# Side-chain chemistry at a nanobody interface with a Bdellovibrio putative RNA-binding protein

An exposed β-sheet that mixes hydrophobic side chains with charges of both signs poses a chemical problem: a binder must cover the nonpolar surface without leaving buried charges unpaired. This putative RNA-binding protein from Bdellovibrio presents such a site to a nanobody.

Target sequence: MLALADTQMDQVRERIAGLLQDVVKEMTNGADGVQVSFVSGDRTTVYHINIPQEHRGKLIGAQGKNITSLRNILAAMAGSNGFRAIIELVV

Starting nanobody: QWQLVESGGGLVQAGGSLRLSCTASGFKIEMALNGWYRQTAGNEREWVAFIDEDGETEYADSVKGRFTISRDNAKNTVYLQMNSLKPEDTAVYYCAAGLYSYMRLSWGQGTPVTVSS

The predicted pose of the binder on its target:
Amino acid sequence: MLALADTQMDQVRERIAGLLQDVVKEMTNGADGVQVSFVSGDRTTVYHINIPQEHRGKLIGAQGKNITSLRNILAAMAGSNGFRAIIELVV
Amino acid sequence: QWQLVESGGGLVQAGGSLRLSCTASGFKIEMALNGWYRQTAGNEREWVAFIDEDGETEYADSVKGRFTISRDNAKNTVYLQMNSLKPEDTAVYYCAAGLYSYMRLSWGQGTPVTVSS
């Protein structure tokens, strides 16, 4: 159970979604059509990244290196705010 | 190793009900975020419902009031009860789990559901 009100915690999750969107846009050379949304319970938030198919390769990177790095950064940000985060690419 | 196996899909008339099951092996479902997604041909996979580690549930707006996610920890099984089914609910339904040690969802094979008018 979090000490913050649900609205305040949603604001934290939304700020992180904005950061994710900015990072993904930079990783994909300013790709248009990047959208990040989330669904959360008490402990775990799933961030859904919607990105056009032609840009997904840049986001994933060779051997998944880029998306793995992004997942690790997200895990650190979410952990600092008291929750676990998962990234799911919308296919 | 770890597996998610869906069952319960099939053909049903509009207005009918169907119960999907997802049995996990290799991990305890109460230690994971569990959920259901669905996908129609030519479209992106759509989130449907989650049940978290503490039993808290969330639903997509399109299914609220009609679908119920639940779990039976003793059977290591997650359920999706689908009532008042509509033709637009026709999709392949995928069970998903977010294991604590992983930063990704693990997926079942999918179970097709067809709702006829």
């Amino acid at each position: 159970m979090l000490a913050l009100a649900d609205t305040q915690m949603d604001q934290v999750r939304e700020r992180i979604a904005g950061l994710l969107q900015d990072v993904v846009k930079e990783m994909t050379n300013g790709a248009d059509g990047v959208q990040v949304s989330f669904v959360s319970g008490d402990r775990t938030t799933v961030y859904h990244i919607n990105i056009p198919q032609e840009h997904r390769g840049k986001l994933i990177g060779a051997q998944g290196k880029n998306i793995t790095s992004l997942r690790n950064i997200l895990a650190a940000m979410a952990g600092s705010n008291g929750f676990r985060a998962i990234i799911e690419l919308v296919v | 190793q770890w597996q998610l196996v869906e069952s319960g899909g099939g053909l049903v008339q509009a207005g009918g009900s169907l119960r999907l099951s997802c049995t996990a092996s290799g991990f305890k479902i109460e230690m994971a975020l569990n959920g259901w997604y669905r996908q129609t041909a030519g479209n992106e996979r759509e989130w449907v419902a989650f049940i978290d580690e503490d039993g808290e549930t969330e639903y997509a707006d399109s299914v609220k009031g009609r679908f119920t996610i639940s779990r039976d920890n003793a059977k290591n099984t997650v359920y999706l009860q689908m009532n008042s089914l509509k033709p637009e609910d026709t999709a392949v339904y995928y069970c998903a789990a977010g294991l604590y040690s992983y930063m990704r969802l693990s997926w079942g094979q999918g179970t097709p559901v067809t709702v006829s008018s």

All structures and changes in binding are computed from predicted interfaces, not measured. Each mutant is compared with the template, the best design so far. Numbering is sequential along each chain rather than by antibody convention, and residues belong to the binder unless assigned to the target.

## 1. L33S+F50M+E56R

L33 in CDR1 rests on target T44, while in CDR2, F50 covers target V39 and V46 and E56 lies against target D42. The mutant scores below the template. No reliable complex emerges, possibly because serine and methionine cover the sheet less well.

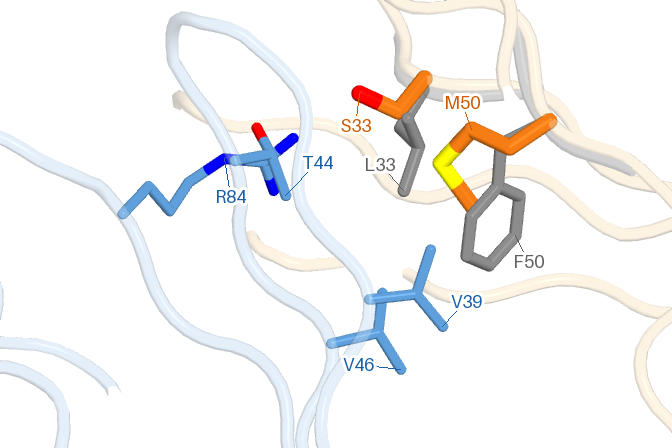
F50M and L33S on the template pose, with old side chains gray, new ones orange and target V39, T44, V46 and R84 blue. Each close-up shows one of several predicted models, with close polar atoms joined by dashes; the text counts only contacts that most of the models share.

## 2. M31D

M31 in CDR1 has no stable contact with the target. The edit is predicted to be neutral and is not kept. Aspartate finds no partner either, suggesting that the position lies outside the interface.

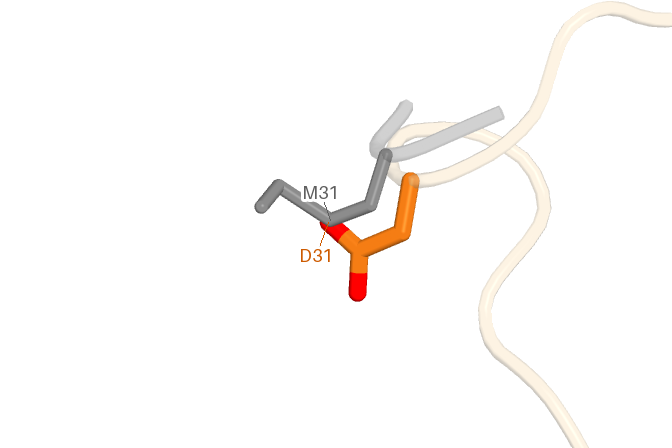
M31D, with no target residue near enough to draw.

## 3. E53Q+D54F+L105K

In CDR2, E53 hydrogen-bonds to target T44 and pairs with target R84, and D54 pairs with target R43. L105 in CDR3 contacts target I86 and E88. The result is a predicted loss. Docking is uncertain, plausibly because two salt bridges and a hydrophobic side chain disappear together.

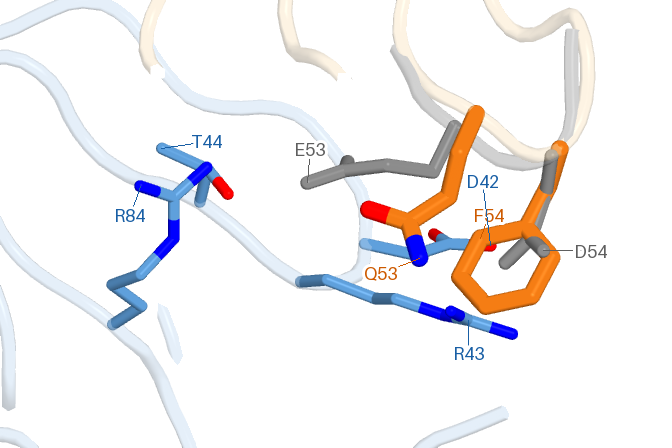
E53Q and D54F on the template pose, beside target D42, R43, T44 and R84.

## 4. D52S+Y100R+M103L+R104W

D52 in CDR2 hydrogen-bonds to the backbone of target D42. In CDR3, Y100 grazes target R84, M103 touches target R71 and N72, and R104 also meets target R71. This combination underperforms in silico. Its placement is unresolved, though an arginine near target R84 may be repelled.

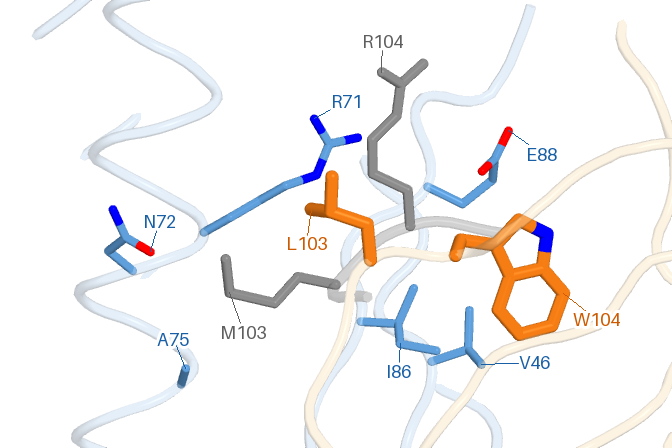
M103L and R104W on the template pose, near target R71, N72 and I86.

## 5. D54K

D54 forms a salt bridge with target R43 but also lies near the like-charged target D42. Reversing its charge is predicted to be deleterious. No dependable pose results, suggesting that pairing with the arginine matters more than relieving acid repulsion.

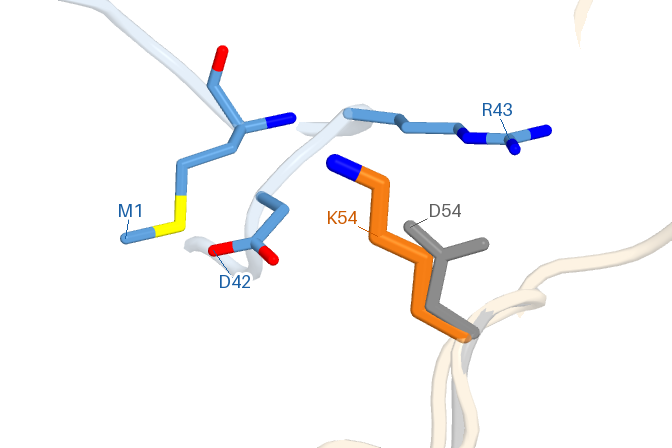
D54K on the template pose, beside target D42 and R43.

## 6. F50V+E56H+M103D

F50 covers target V39 and V46, E56 abuts target D42, and M103 touches target R71 and N72. A predicted gain makes this mutant the template. V50 retains only target V39, H56 lies on target G41 and D42, and D103 meets target R71, while the Y100 backbone gains a hydrogen bond to target R84. Better charge matching at 56 and 103 may be responsible, although no edit is isolated.

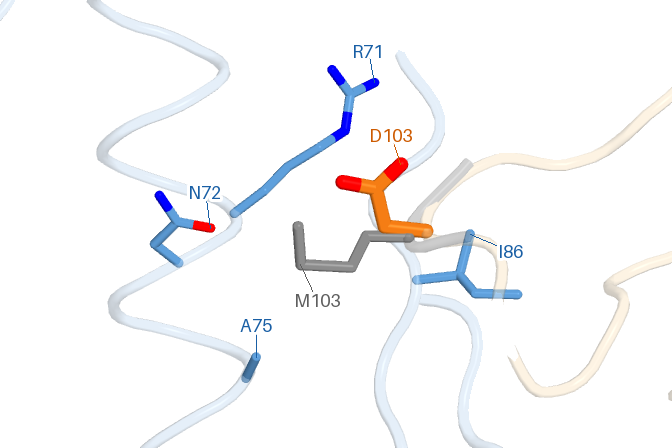
M103D beside target R71, N72, A75 and I86.

## 7. E58H

E58 in CDR2 only brushes target V39 and S40. The mutant outperforms the template in silico and replaces it. H58 hydrogen-bonds to the backbone of target S40, and H56 now bonds to target D42. These bonds probably outweigh a lost contact between framework W47 and target H48.

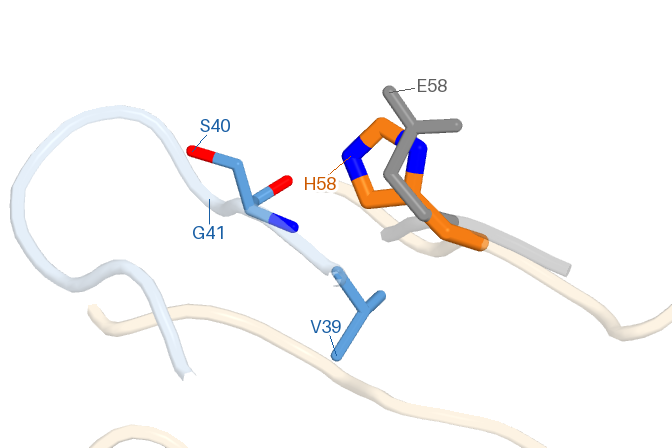
E58H beside target V39, S40 and G41.

## 8. D52K+D54Q+G98Y+R104Q

D52 and D54 engage the target loop from G41 to R43. In CDR3, the G98 backbone bonds to target R84, and R104 leans on target R71. The mutant scores far below the template. It cannot be placed reliably, perhaps because both aspartates holding that loop are gone.

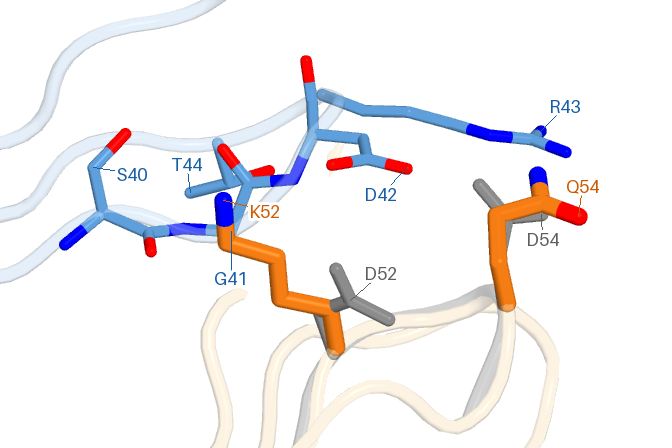
D52K and D54Q on the template pose, along target S40 to T44.

## 9. E53I+G98E+Y102E

E53 contacts target R43, T44 and R84, while the backbones of G98 and Y102 bond to target R84. A large predicted loss follows, with no settled binding mode. Isoleucine cannot reproduce the polar bonds of E53, which may contribute, but the three effects are inseparable.

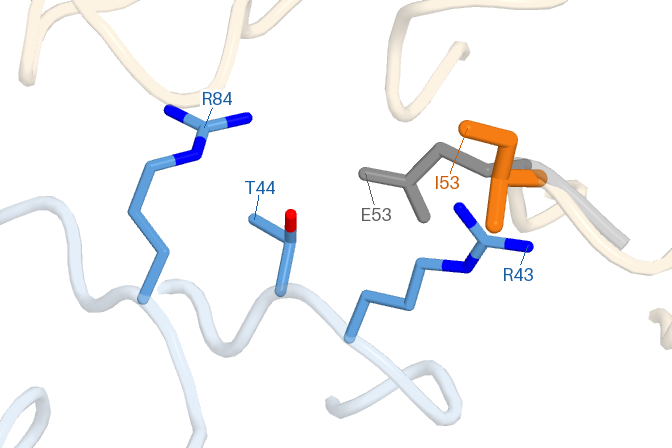
E53I on the template pose, near target R43, T44 and R84.

## 10. E30S+E53P+H58F+L105Y

E30 in CDR1 has no steady partner, E53 bonds to target T44 and R84, H58 bonds to target S40, and L105 covers target V46, I86 and E88. The set is predicted to be strongly deleterious. The geometry is uncertain, but proline and phenylalanine both lack the hydrogen-bonding groups they replace, a likely cost.

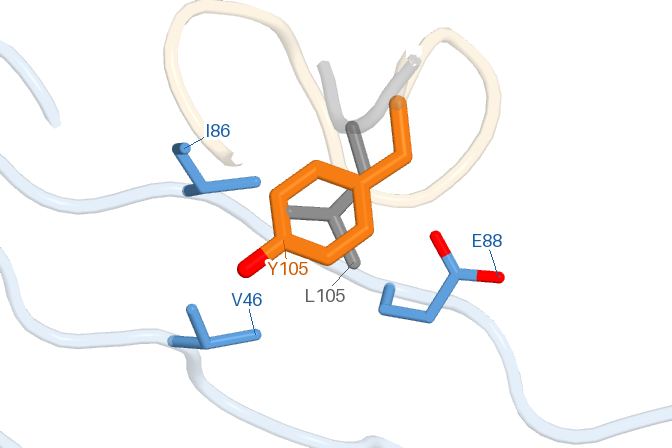
L105Y on the template pose, against target V46, I86 and E88.

## 11. L33N

L33 sits against T44 on a target strand. This single edit underperforms badly in silico and yields no credible complex. Asparagine is close to leucine in size, so nonpolar character is probably what this template needs here.

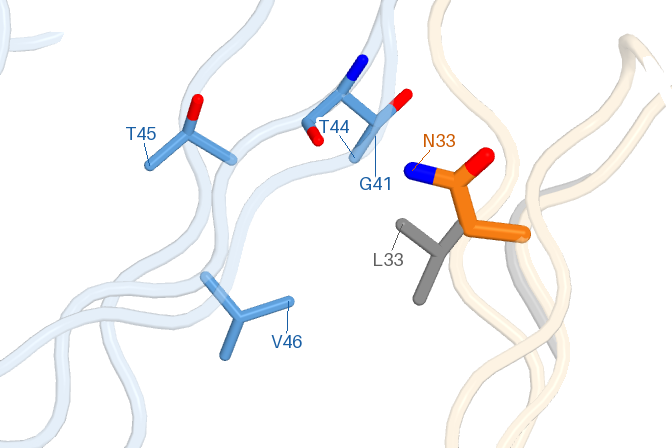
L33N on the template pose, near target G41, T44 and V46.

## 12. H56Y+L99W+D103F+R104E

H56 bonds to target D42, the L99 backbone bonds to target R84, and D103 and R104 touch target R71. The predicted loss is large. No clear pose is found; three bulkier aromatic side chains may be hard to accommodate.

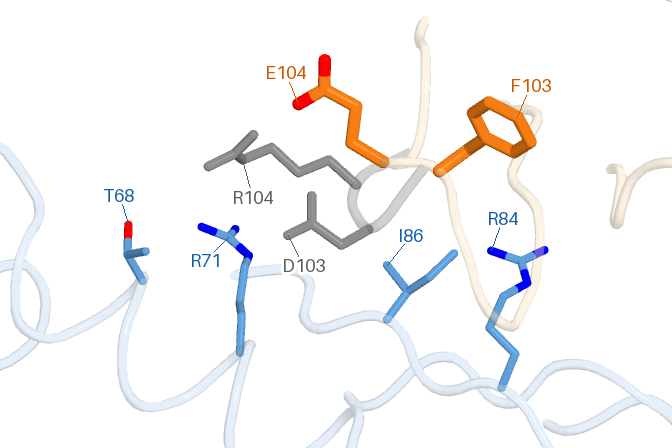
D103F and R104E on the template pose, near target R71, R84 and I86.

## 13. H56E

H56 hydrogen-bonds to target D42. Restoring the starting glutamate scores far below the template. E56 holds no steady contact, although W47 regains target H48. The likely cause is the exchange of a hydrogen bond for repulsion between carboxylates.

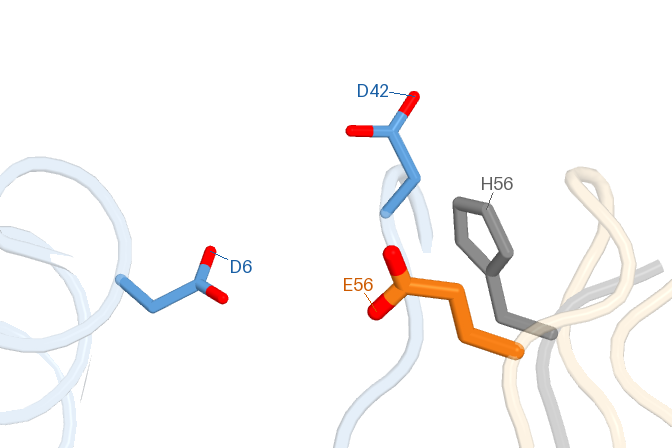
H56E with target D6 and D42.

## 14. M31D+V50F+D52W+G98E

M31 has no stable partner, V50 touches target V39, D52 engages target G41 and D42, and the G98 backbone bonds to target R84. The mutant brings a large predicted gain and becomes the template.

F50 again reaches target V46, and W52 spreads over target V39, S40, G41 and T44. E98 hydrogen-bonds to target T44, touches target I86 and forms a salt bridge with target R84. Framework contacts rearrange, and L33 leaves target T44. Broader aromatic coverage and a new charge pair plausibly explain the result, while D31 still contacts nothing steadily.

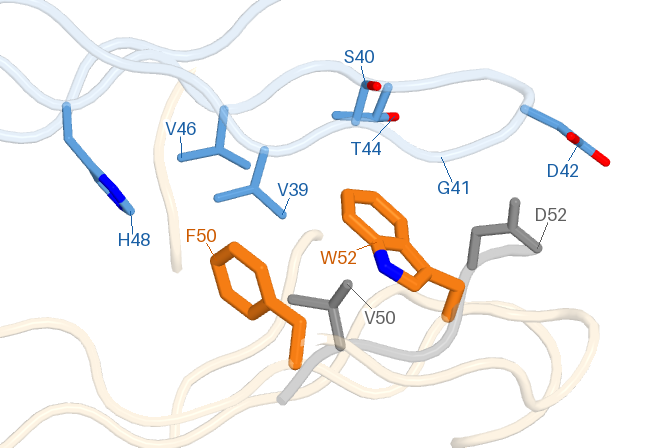
D52W and V50F against target V39, S40, G41, T44 and V46.

## 15. W52L+E98Y+R104Q

W52 spans target V39 to G41 and T44, E98 bonds to target T44 and R84, and R104 touches target R71. The mutant underperforms severely in silico. In a shifted pose, L52 retains only target S40 and T44, Y98 retains only target I86, and Q104 has no stable partner. Reduced coverage and the missing salt bridge may both contribute.

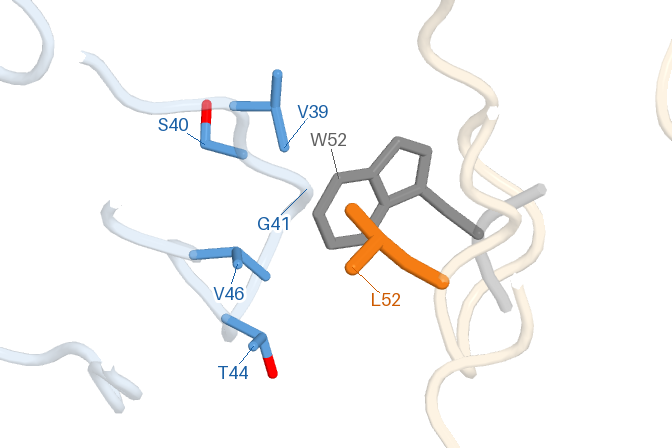
W52L beside target V39, S40, G41, T44 and V46.

## 16. H58F+D103N+L105Y

H58 now rests on target V39, D103 skims target R71 and I86, and L105 contacts target I86 and E88, bonding to the latter through its backbone. These edits are predicted to be highly deleterious. The complex is poorly defined. Mutant 10 shares H58F and L105Y, so either ring may fit badly.

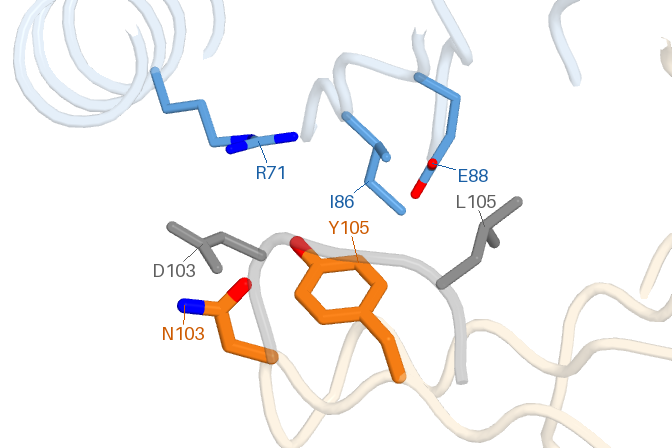
L105Y and D103N on the template pose, near target R71, I86 and E88.

## 17. F50N+W52T+Y100E+L105F

F50 and W52 cover the patch around target V39, Y100 lies on target R84, and L105 meets target I86 and E88. The outcome is a steep predicted loss. No trustworthy orientation remains, probably in part because small polar residues cannot replace the CDR2 aromatic surface.

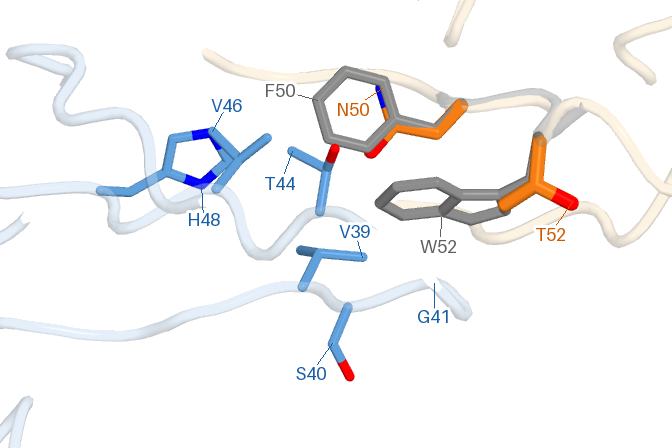
W52T and F50N on the template pose, near target V39, T44, V46 and H48.

## 18. W52M

The W52 ring lies across target V39, S40, G41 and T44. Methionine scores far below it and gives no convincing pose. A flexible hydrophobic chain apparently cannot substitute for the flat, rigid indole.

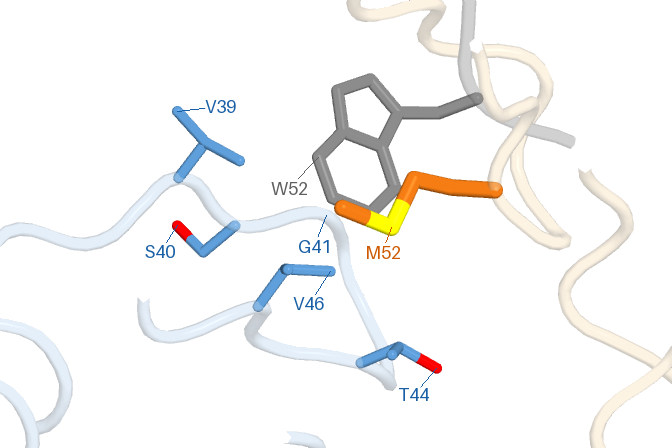
W52M beside target V39, S40, G41, T44 and V46.

## 19. W52D

This edit returns W52, with its reach from target V39 to T44, to the starting aspartate. The mutant shows a predicted loss. D52 touches only target G41, while the Y102 backbone gains a bond to target R84. Lost coverage is the likely cause, supporting a role for tryptophan in mutant 14, although the contacts do not establish why aspartate fares better than methionine.

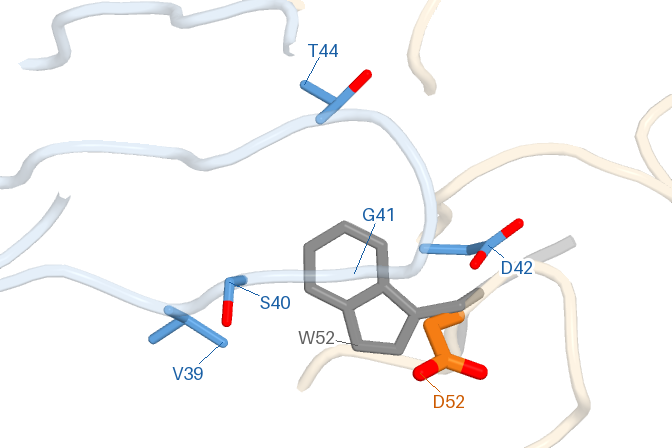
W52D beside target V39, S40, G41, D42 and T44.

## What the target asks of a binder

The best design is mutant 14, which scores far above the start. It carries M31D+D52W+E56H+E58H+G98E+M103D, with F50 restored.

Final sequence: QWQLVESGGGLVQAGGSLRLSCTASGFKIEDALNGWYRQTAGNEREWVAFIWEDGHTHYADSVKGRFTISRDNAKNTVYLQMNSLKPEDTAVYYCAAELYSYDRLSWGQGTPVTVSS

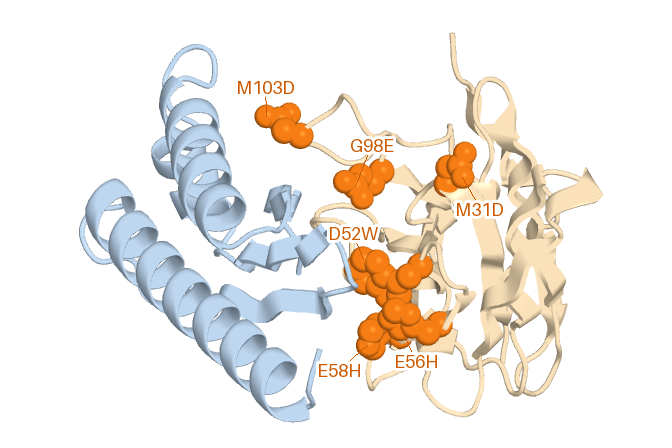
The final complex, with the target pale blue, the binder pale orange and side chains that differ from the start as orange spheres.

The final interface is modelled with moderate confidence. The predictions favor tryptophan at 52, alongside F50, over the sheet around target V39, and a glutamate at 98 that reaches target T44 and R84. They also favor histidine over glutamate at 56 and 58, although the hydrogen bonds seen earlier do not persist in the final model. L105 and W107 cover target E88, while framework Y37 and W47 meet target H48 and E44 pairs with target R56. Support for F50, E98, D103 and L105 comes only from combined edits.

Single edits argue against methionine or aspartate at 52 and, on earlier templates, against asparagine at 33, lysine at 54 and glutamate at 56. Overall, the predictions favor broad aromatic coverage of the sheet from CDR2, with acids placed to meet the target's arginines and position 56 kept free of negative charge.